Mutating a nanobody against a pear lipid-transfer protein

The target was the non-specific lipid-transfer protein of Pyrus communis.

Target sequence: ITCSQVSANLAPCINYVRSGGAVPPACCNGIKTINGLAKTTPDRQAACNCLKNLAGSVSGVNPGNAESLPGKCGVNVPYKISTSTNCATVK

Starting nanobody (VHH), numbered sequentially along the chain: QLQLVESGGGLVQAGGSLRLSCTASGSRSTNGWFRQGPGKEREFVAYIDEDGSSTYYADSVKGRFTISRDNAKNTLYLQMNSLKSEDTAVYYCAAPGTEDDPEPVWGKGTRVTVSS

Predicted structure:
């Protein structure tokens, strides 16, 4: 799993995590795709680190909107989507 | 099989303009432009939603670049105005992965060189 893969799949989520509103279908599909790619613990940790890097490069991210995305998309992500998440603890 | 073909890049003087196009073959559409400058990581440039009603731009290009789309032609555009030397990069369009095909699809890229 690469950070280019993560950013390409999750770019549709940018408006939602900044401003809220409706979650685009492409955003939900991207979350499902990344969750499906991360099949092993190392994959999930790598995806977590890439998410933190992407979040750090996008100004104005609302933490509540980012944390709510998996639930709104019906995706079970096994960790909190947050810049404060310790990716080494992700299982 | 989805293929993305960018066009419109070239050599342009600072302050000039270029319009990039990205045509998708297949049923998937593209939503975003990225770029990779010399020695840099690929970075986000602009995003447009599927119906064209919402756009977002990286701060470095806001006010100078405009993303648009023509869904009838399955084509994504990037109008670049007031170009600067730091805009020099290979520009890529991208389609996010799907549940059936999880790898994102990237175009081959089109090179933009802004001379001062």
């Amino acid at each position: 799993i690469t950070c280019s893969q993560v950013s390409a799949n999750l770019a549709p989520c940018i408006n939602y995590v900044r401003s809220g509103g409706a979650v685009p279908p492409a955003c939900c599909n991207g979350i499902k795709t990344i969750n499906g790619l991360a099949k092993t613990t190392p994959d999930r940790q790598a995806a977590c680190n890439c998410l933190k890097n992407l979040a750090g490069s996008v100004s104005g991210v609302n933490p509540g909107n980012a944390e709510s995305l998996p639930g709104k998309c019906g995706v079970n992500v096994p960790y909190k989507i947050s810049t404060s998440t310790n990716c080494a603890t992700v299982k | 099989q989805l293929q993305l073909v960018e066009s419109g890049g070239g050599l342009v003087q600072a302050g000039g303009s270029l319009r990039l196009s990205c045509t998708a073959s297949g049923s998937r559409s593209t939503n975003g432009w990225f770029r990779q400058g010399p020695g840099k990581e690929r970075e986000f440039v602009a995003y447009i939603d599927e119906d064209g009603s919402s756009t977002y731009y990286a701060d470095s290009v806001k006010g100078r670049f405009t993303i648009s789309r023509d869904n009838a032609k399955n084509t994504l555009y990037l109008q670049m105005n007031s170009l600067k030397s730091e805009d020099t990069a290979v520009y890529y369009c991208a389609a996010p992965g799907t549940e059936d095909d999880p790898e994102p699809v990237w175009g081959k890229g089109t090179r933009v060189t802004v001379s001062s």

The structures and binding effects reported here all came from computational predictions, not from measurements.

1. With P96F and P104N together, the binder ended up with worse predicted binding than the starting design. Binder P104 had rested against target Q5 and A8, while binder P96 had grazed target A8, N9 and P12. The mutant could not be placed reliably on the target, so its contacts offered no explanation, and neither mutation could be blamed alone. The starting design remained the running best.

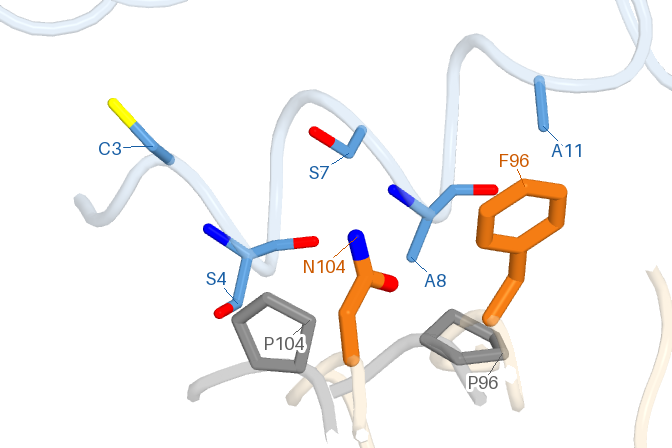
P104N and P96F near target C3, S4, S7, A8 and A11, with the old binder laid onto the new pose, old side chains gray, new ones orange and target residues blue. Throughout, dashed lines are the polar contacts of just the one model drawn; the text goes by what most predictions agree on, which may be fewer bonds.

2. P96V made no appreciable difference to predicted binding. The binder's proline had lain just within reach of target A8, N9 and P12. The valine variant's position was uncertain, leaving it unclear whether the branched side chain reached those residues, and it was not kept.

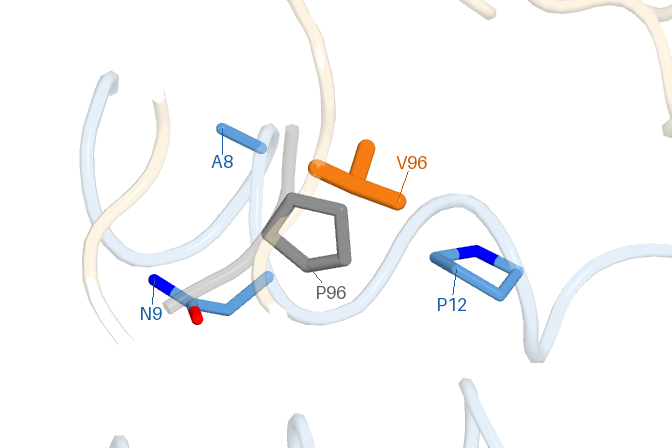
P96V with target A8, N9 and P12.

3. T98N was predicted to make the binder neither tighter nor looser than the running best. Threonine and asparagine each only brushed target T33. Exchanging small polar side chains at so marginal a contact probably changed little, and threonine stayed.

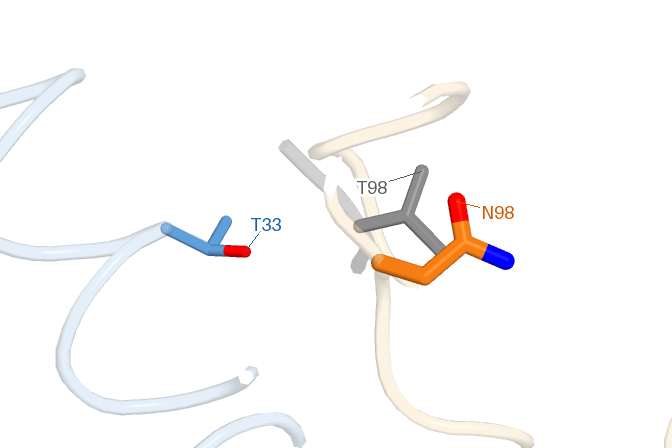
T98N beside target T33.

4. When Y56A was introduced, predicted binding improved greatly. The tyrosine had lain against target I14 and R18, whereas alanine met only I14. Meanwhile binder F44, already touching target I14, gained packing against target A11, L54 and V58. Removing the bulky ring may have let the binder settle onto this nonpolar patch, so that the benefit arose away from the mutated residue. Y56A was carried forward in the new running best.

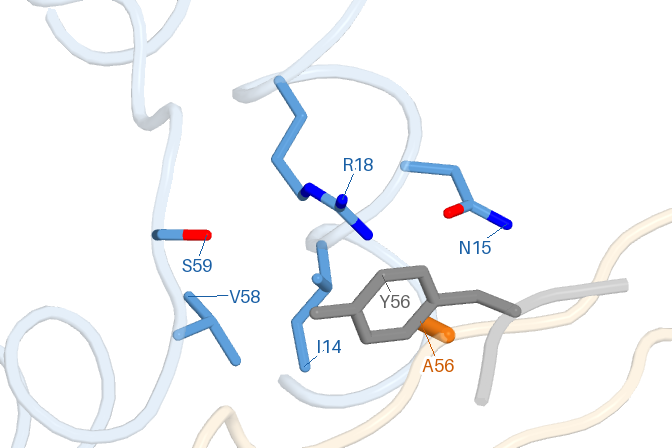
Y56A among target I14, N15, R18, V58 and S59.

5. P96F came next, and computed binding deteriorated versus the running best. Proline had skimmed target A8 and N9, while phenylalanine pressed against target P12 and A26. New contacts included a salt bridge from binder D59 to target R18, but binder F34 left target A8, and binder G97 lost its backbone hydrogen bond to target N9. Accommodating the ring may have cost more than it returned, and it was dropped.

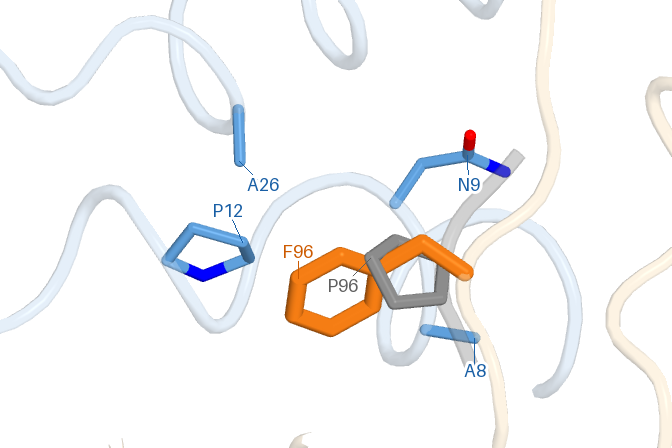
P96F with target A8, N9, P12 and A26.

6. As for P102S, the binder was predicted to bind about as well as before. Proline had made glancing contact with target N9 and T33, and serine sat more closely against T33 alone. That closer approach apparently brought no net benefit, so proline was retained.

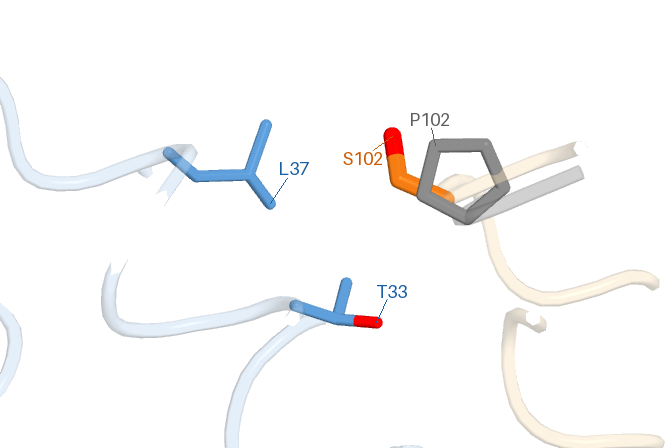
P102S near target T33 and L37.

7. P102E left modelled binding essentially unchanged. Like serine, glutamate leaned on target T33, while binder T55 lost a backbone hydrogen bond to target N15. Similar results for rigid, small polar and charged residues suggested that binder position 102 was permissive. The mutation was not adopted.

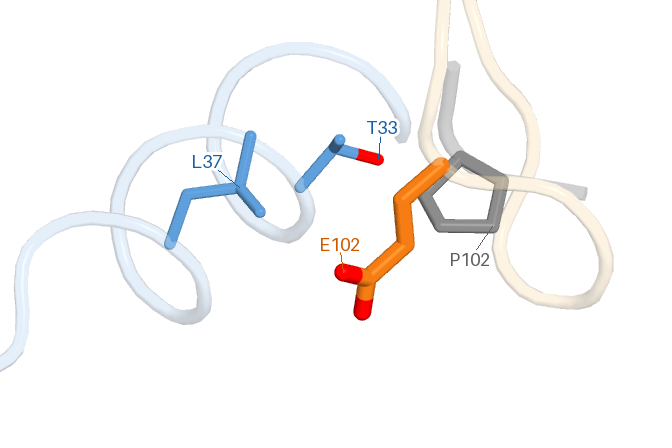
P102E near target T33 and L37.

8. A56L made the nanobody a far looser binder than the running best in the prediction. Alanine had fitted against target I14, but the leucine variant had no dependable binding position. Although leucine ordinarily suits an isoleucine neighbor, this result and the one for tyrosine suggested a shortage of room. Alanine stayed.

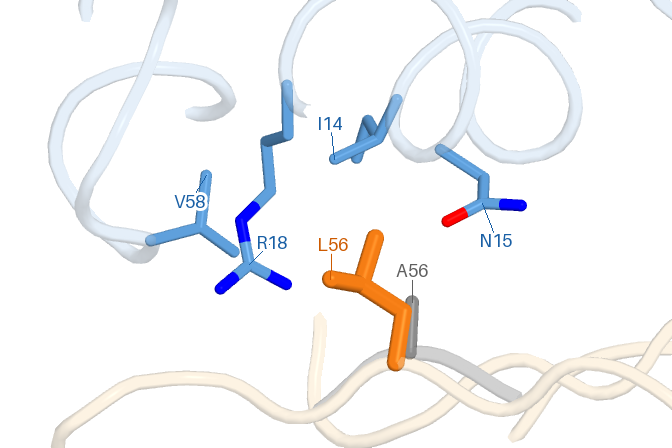
A56L with target I14, N15, R18 and V58.

9. When Y47V and A56I were introduced together, predicted binding weakened sharply. Binder Y47 had covered target A11 and P12, and binder A56 had met target I14. No trustworthy arrangement emerged for the mutant. Crowding by isoleucine would fit the previous step, but its effect could not be separated from the loss of the ring at binder position 47. Both mutations were discarded.

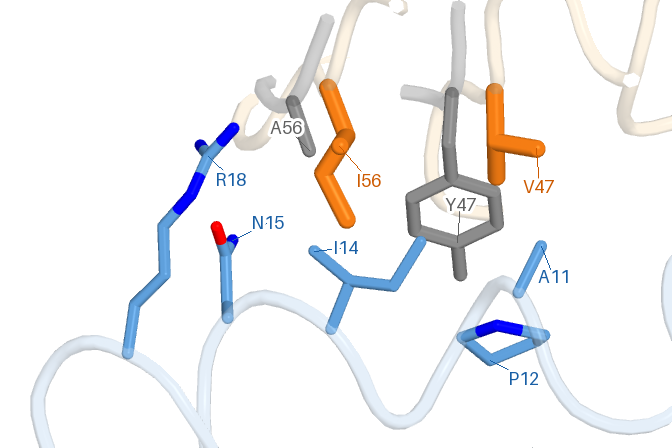
A56I and Y47V with target A11, P12, I14, N15 and R18.

10. With E103H, computed binding held steady versus the running best. Glutamate's hydrogen bond to target Q5 gave way to a faint histidine contact, and binder P102 gained a backbone hydrogen bond to target N9. Either these changes offset each other or the original bond was worth little, as is common where water competes. Glutamate was retained.

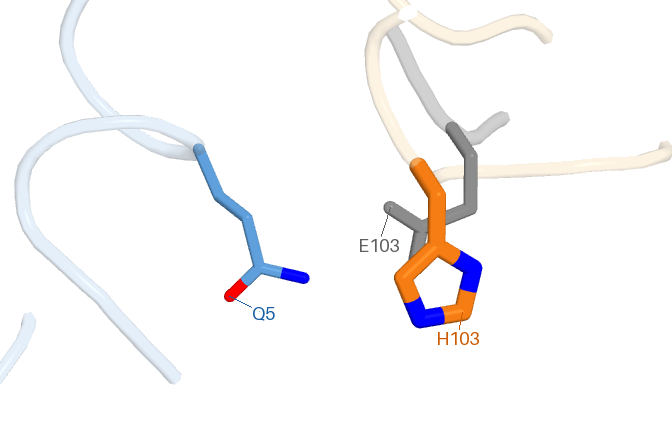
E103H beside target Q5.

11. With Y47L, the binder ended up with much the same predicted binding, although it shifted on the target. Tyrosine had covered target A11 and P12, whereas leucine met target S7, A11 and I14. Binder F34 and R42 gained packing against target S4, and binder N31 against target A11, but binder F44 left target A11, I14 and V58. One set of contacts seemingly replaced another of similar value, and the mutation was not kept.

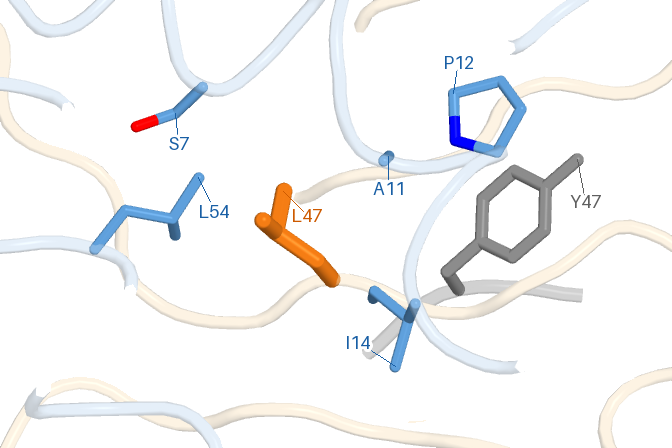
Y47L among target S7, A11, P12, I14 and L54.

12. A94M and P104V together made the nanobody bind better in the prediction. Methionine reached target A8, where the binder's alanine had made no lasting contact, and valine lay against target A8 and N9 instead of proline's Q5 and A8. Binder F34 added packing against target A11, and binder E41 hydrogen-bonded to the backbone of target C3 and S4, while binder T55, G97 and E103 lost hydrogen bonds. Enclosing the methyl group of target A8 in nonpolar side chains plausibly helped, though neither mutation was tested alone. Both entered the running best.

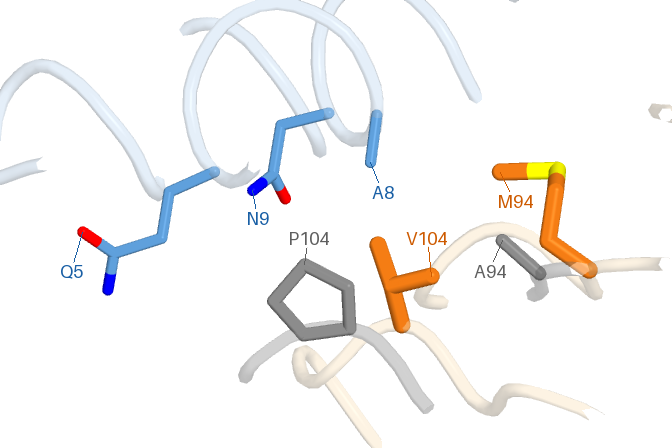
P104V and A94M with target Q5, A8 and N9.

13. The reversion A56Y was predicted to make the binder looser than the running best. Tyrosine kept the contact with target I14 and added packing and a hydrogen bond to target N15. However, binder S54 lost its packing against target N15, as did binder D59 against target S57. The large side chain seemed to gain contacts at its neighbors' expense, and it was rejected.

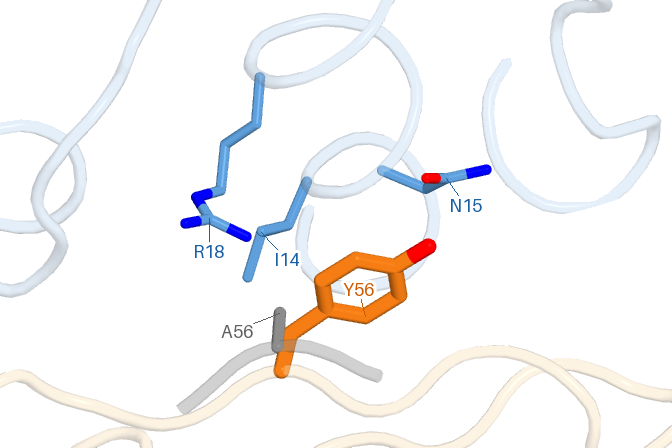
A56Y with target I14, N15 and R18.

14. When D49S was introduced, modelled binding stayed about the same. Aspartate had no consistent target partner, and serine only grazed target N15. Hydrogen bonds appeared from binder T55 to target R18 and from binder K62 to target S59, but binder M94 came away from target A8. These changes may have cancelled out, and aspartate stayed.

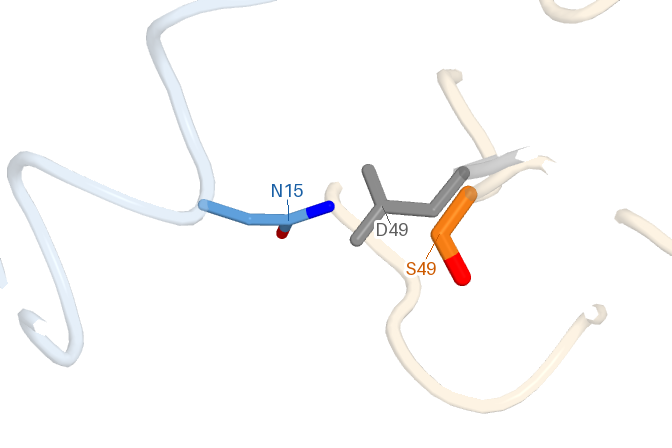
D49S beside target N15.

15. With T55S and D101E, predicted binding improved slightly over the running best. Serine brushed target N15 and R18 just as threonine had, and neither acidic residue at binder position 101 held a target contact. Binder D49 gained packing against target N15, perhaps through a small local adjustment. The benefit could not be assigned to either mutation, and both were carried forward.

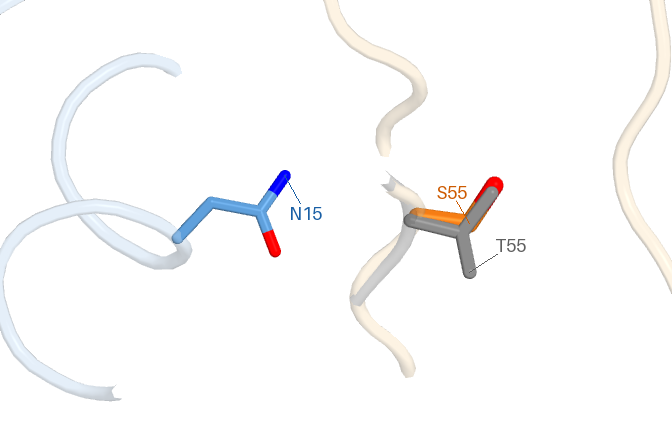
T55S beside target N15.

16. As for A56Y with E99K, the binder ended up with worse predicted binding. Lysine, like glutamate, scarcely reached target N29. Tyrosine extended beyond target I14 to N15 and R18, hydrogen-bonding to N15. Despite gains at binder R42 and P96, binder S54 and D59 again lost packing, and binder F34 left target A11. The resemblance to step 13 pointed to tyrosine as the likelier cause, and neither mutation was kept.

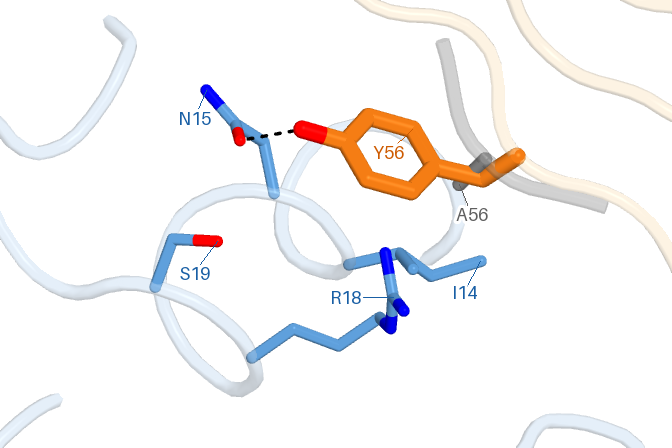
A56Y with target I14, N15, R18 and S19.

17. E50D made predicted binding slightly better. It shortened the side chain while preserving the negative charge, but neither version engaged the target consistently, and binder D49 lost its packing against target N15. The contacts did not explain this small gain. E50D joined the running best.

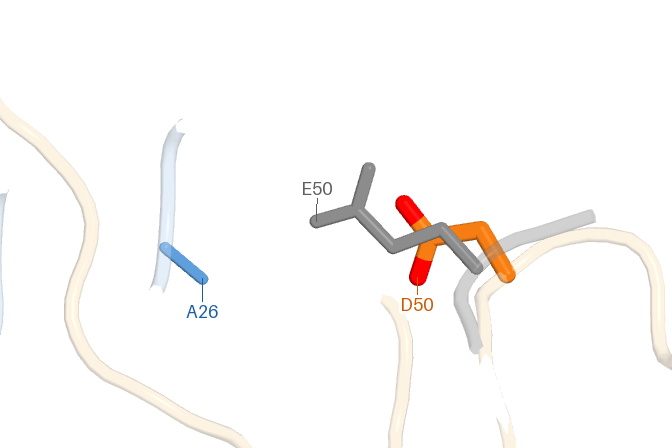
E50D with target A26.

18. T98N, tried on this newer background, gave a binder expected to be neither tighter nor looser. Both side chains made only passing contact, now with target N29. As in step 3, the position appeared too peripheral for this exchange to matter, and threonine remained.

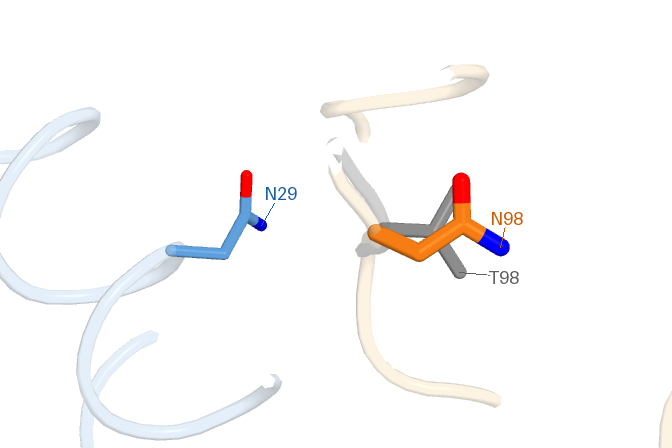
T98N beside target N29.

19. When S55T and A56Y were introduced together, predicted binding weakened greatly. Threonine lost serine's light touch on target N15 and R18. Tyrosine spread across target I14, N15 and R18 and hydrogen-bonded to target N15 and S19. Binder S54 traded its packing and backbone hydrogen bond with target N15 for a different hydrogen bond, and binder D59 lost a hydrogen bond to target S59. The ring again seemed to unsettle its neighbors, though S55T may have added to the loss. Both were rejected.

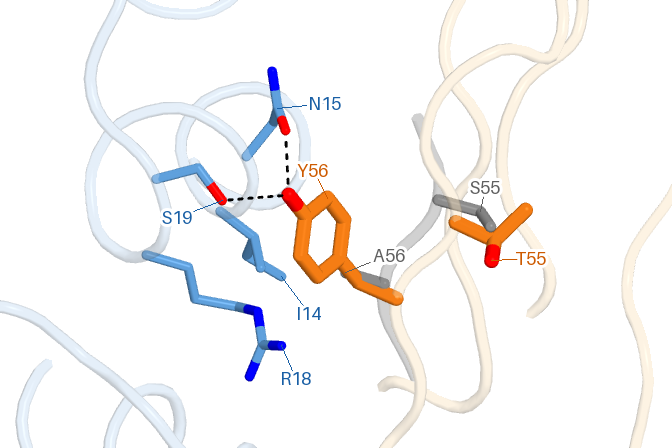
A56Y and S55T with target I14, N15, R18 and S19.

The best design overall was the one from step 17, carrying E50D, T55S, Y56A, A94M, D101E and P104V. It was predicted to bind far better than the starting nanobody, with moderate confidence in the modelled interface.

Final sequence: QLQLVESGGGLVQAGGSLRLSCTASGSRSTNGWFRQGPGKEREFVAYIDDDGSSSAYADSVKGRFTISRDNAKNTLYLQMNSLKSEDTAVYYCMAPGTEDEPEVVWGKGTRVTVSS

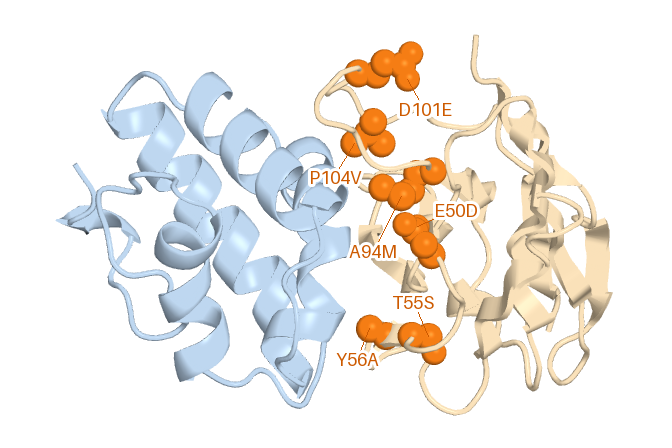
The whole final complex, with the target pale blue, the binder pale orange and side chains that differ from the start as orange spheres.

The predictions favored nonpolar side chains spread over the target's helical face. Binder F34, M94, V104 and W106 gathered around target A8, with methionine and valine supported only as a pair. The ring of binder F44 covered target A11, I14, L54 and V58. Binder Y47 lay over target A11 and P12, though leucine was tolerated in its place, and binder P96 met target P12 and A26.

Polar residues completed the modelled interface. Binder E41 hydrogen-bonded to the backbone of target C3 and S4, binder S54 to target N15, binder D59 to target S57 and S59, and binder K62 to target S59, although none of these positions was varied. Single mutations at binder positions 49, 98, 102 and 103 made little difference.

Above all, the predictions favored a small side chain, alanine, at binder position 56 facing target I14. They argued against phenylalanine at binder position 96 and against bulk at 56, even when the larger residue made hydrogen bonds of its own.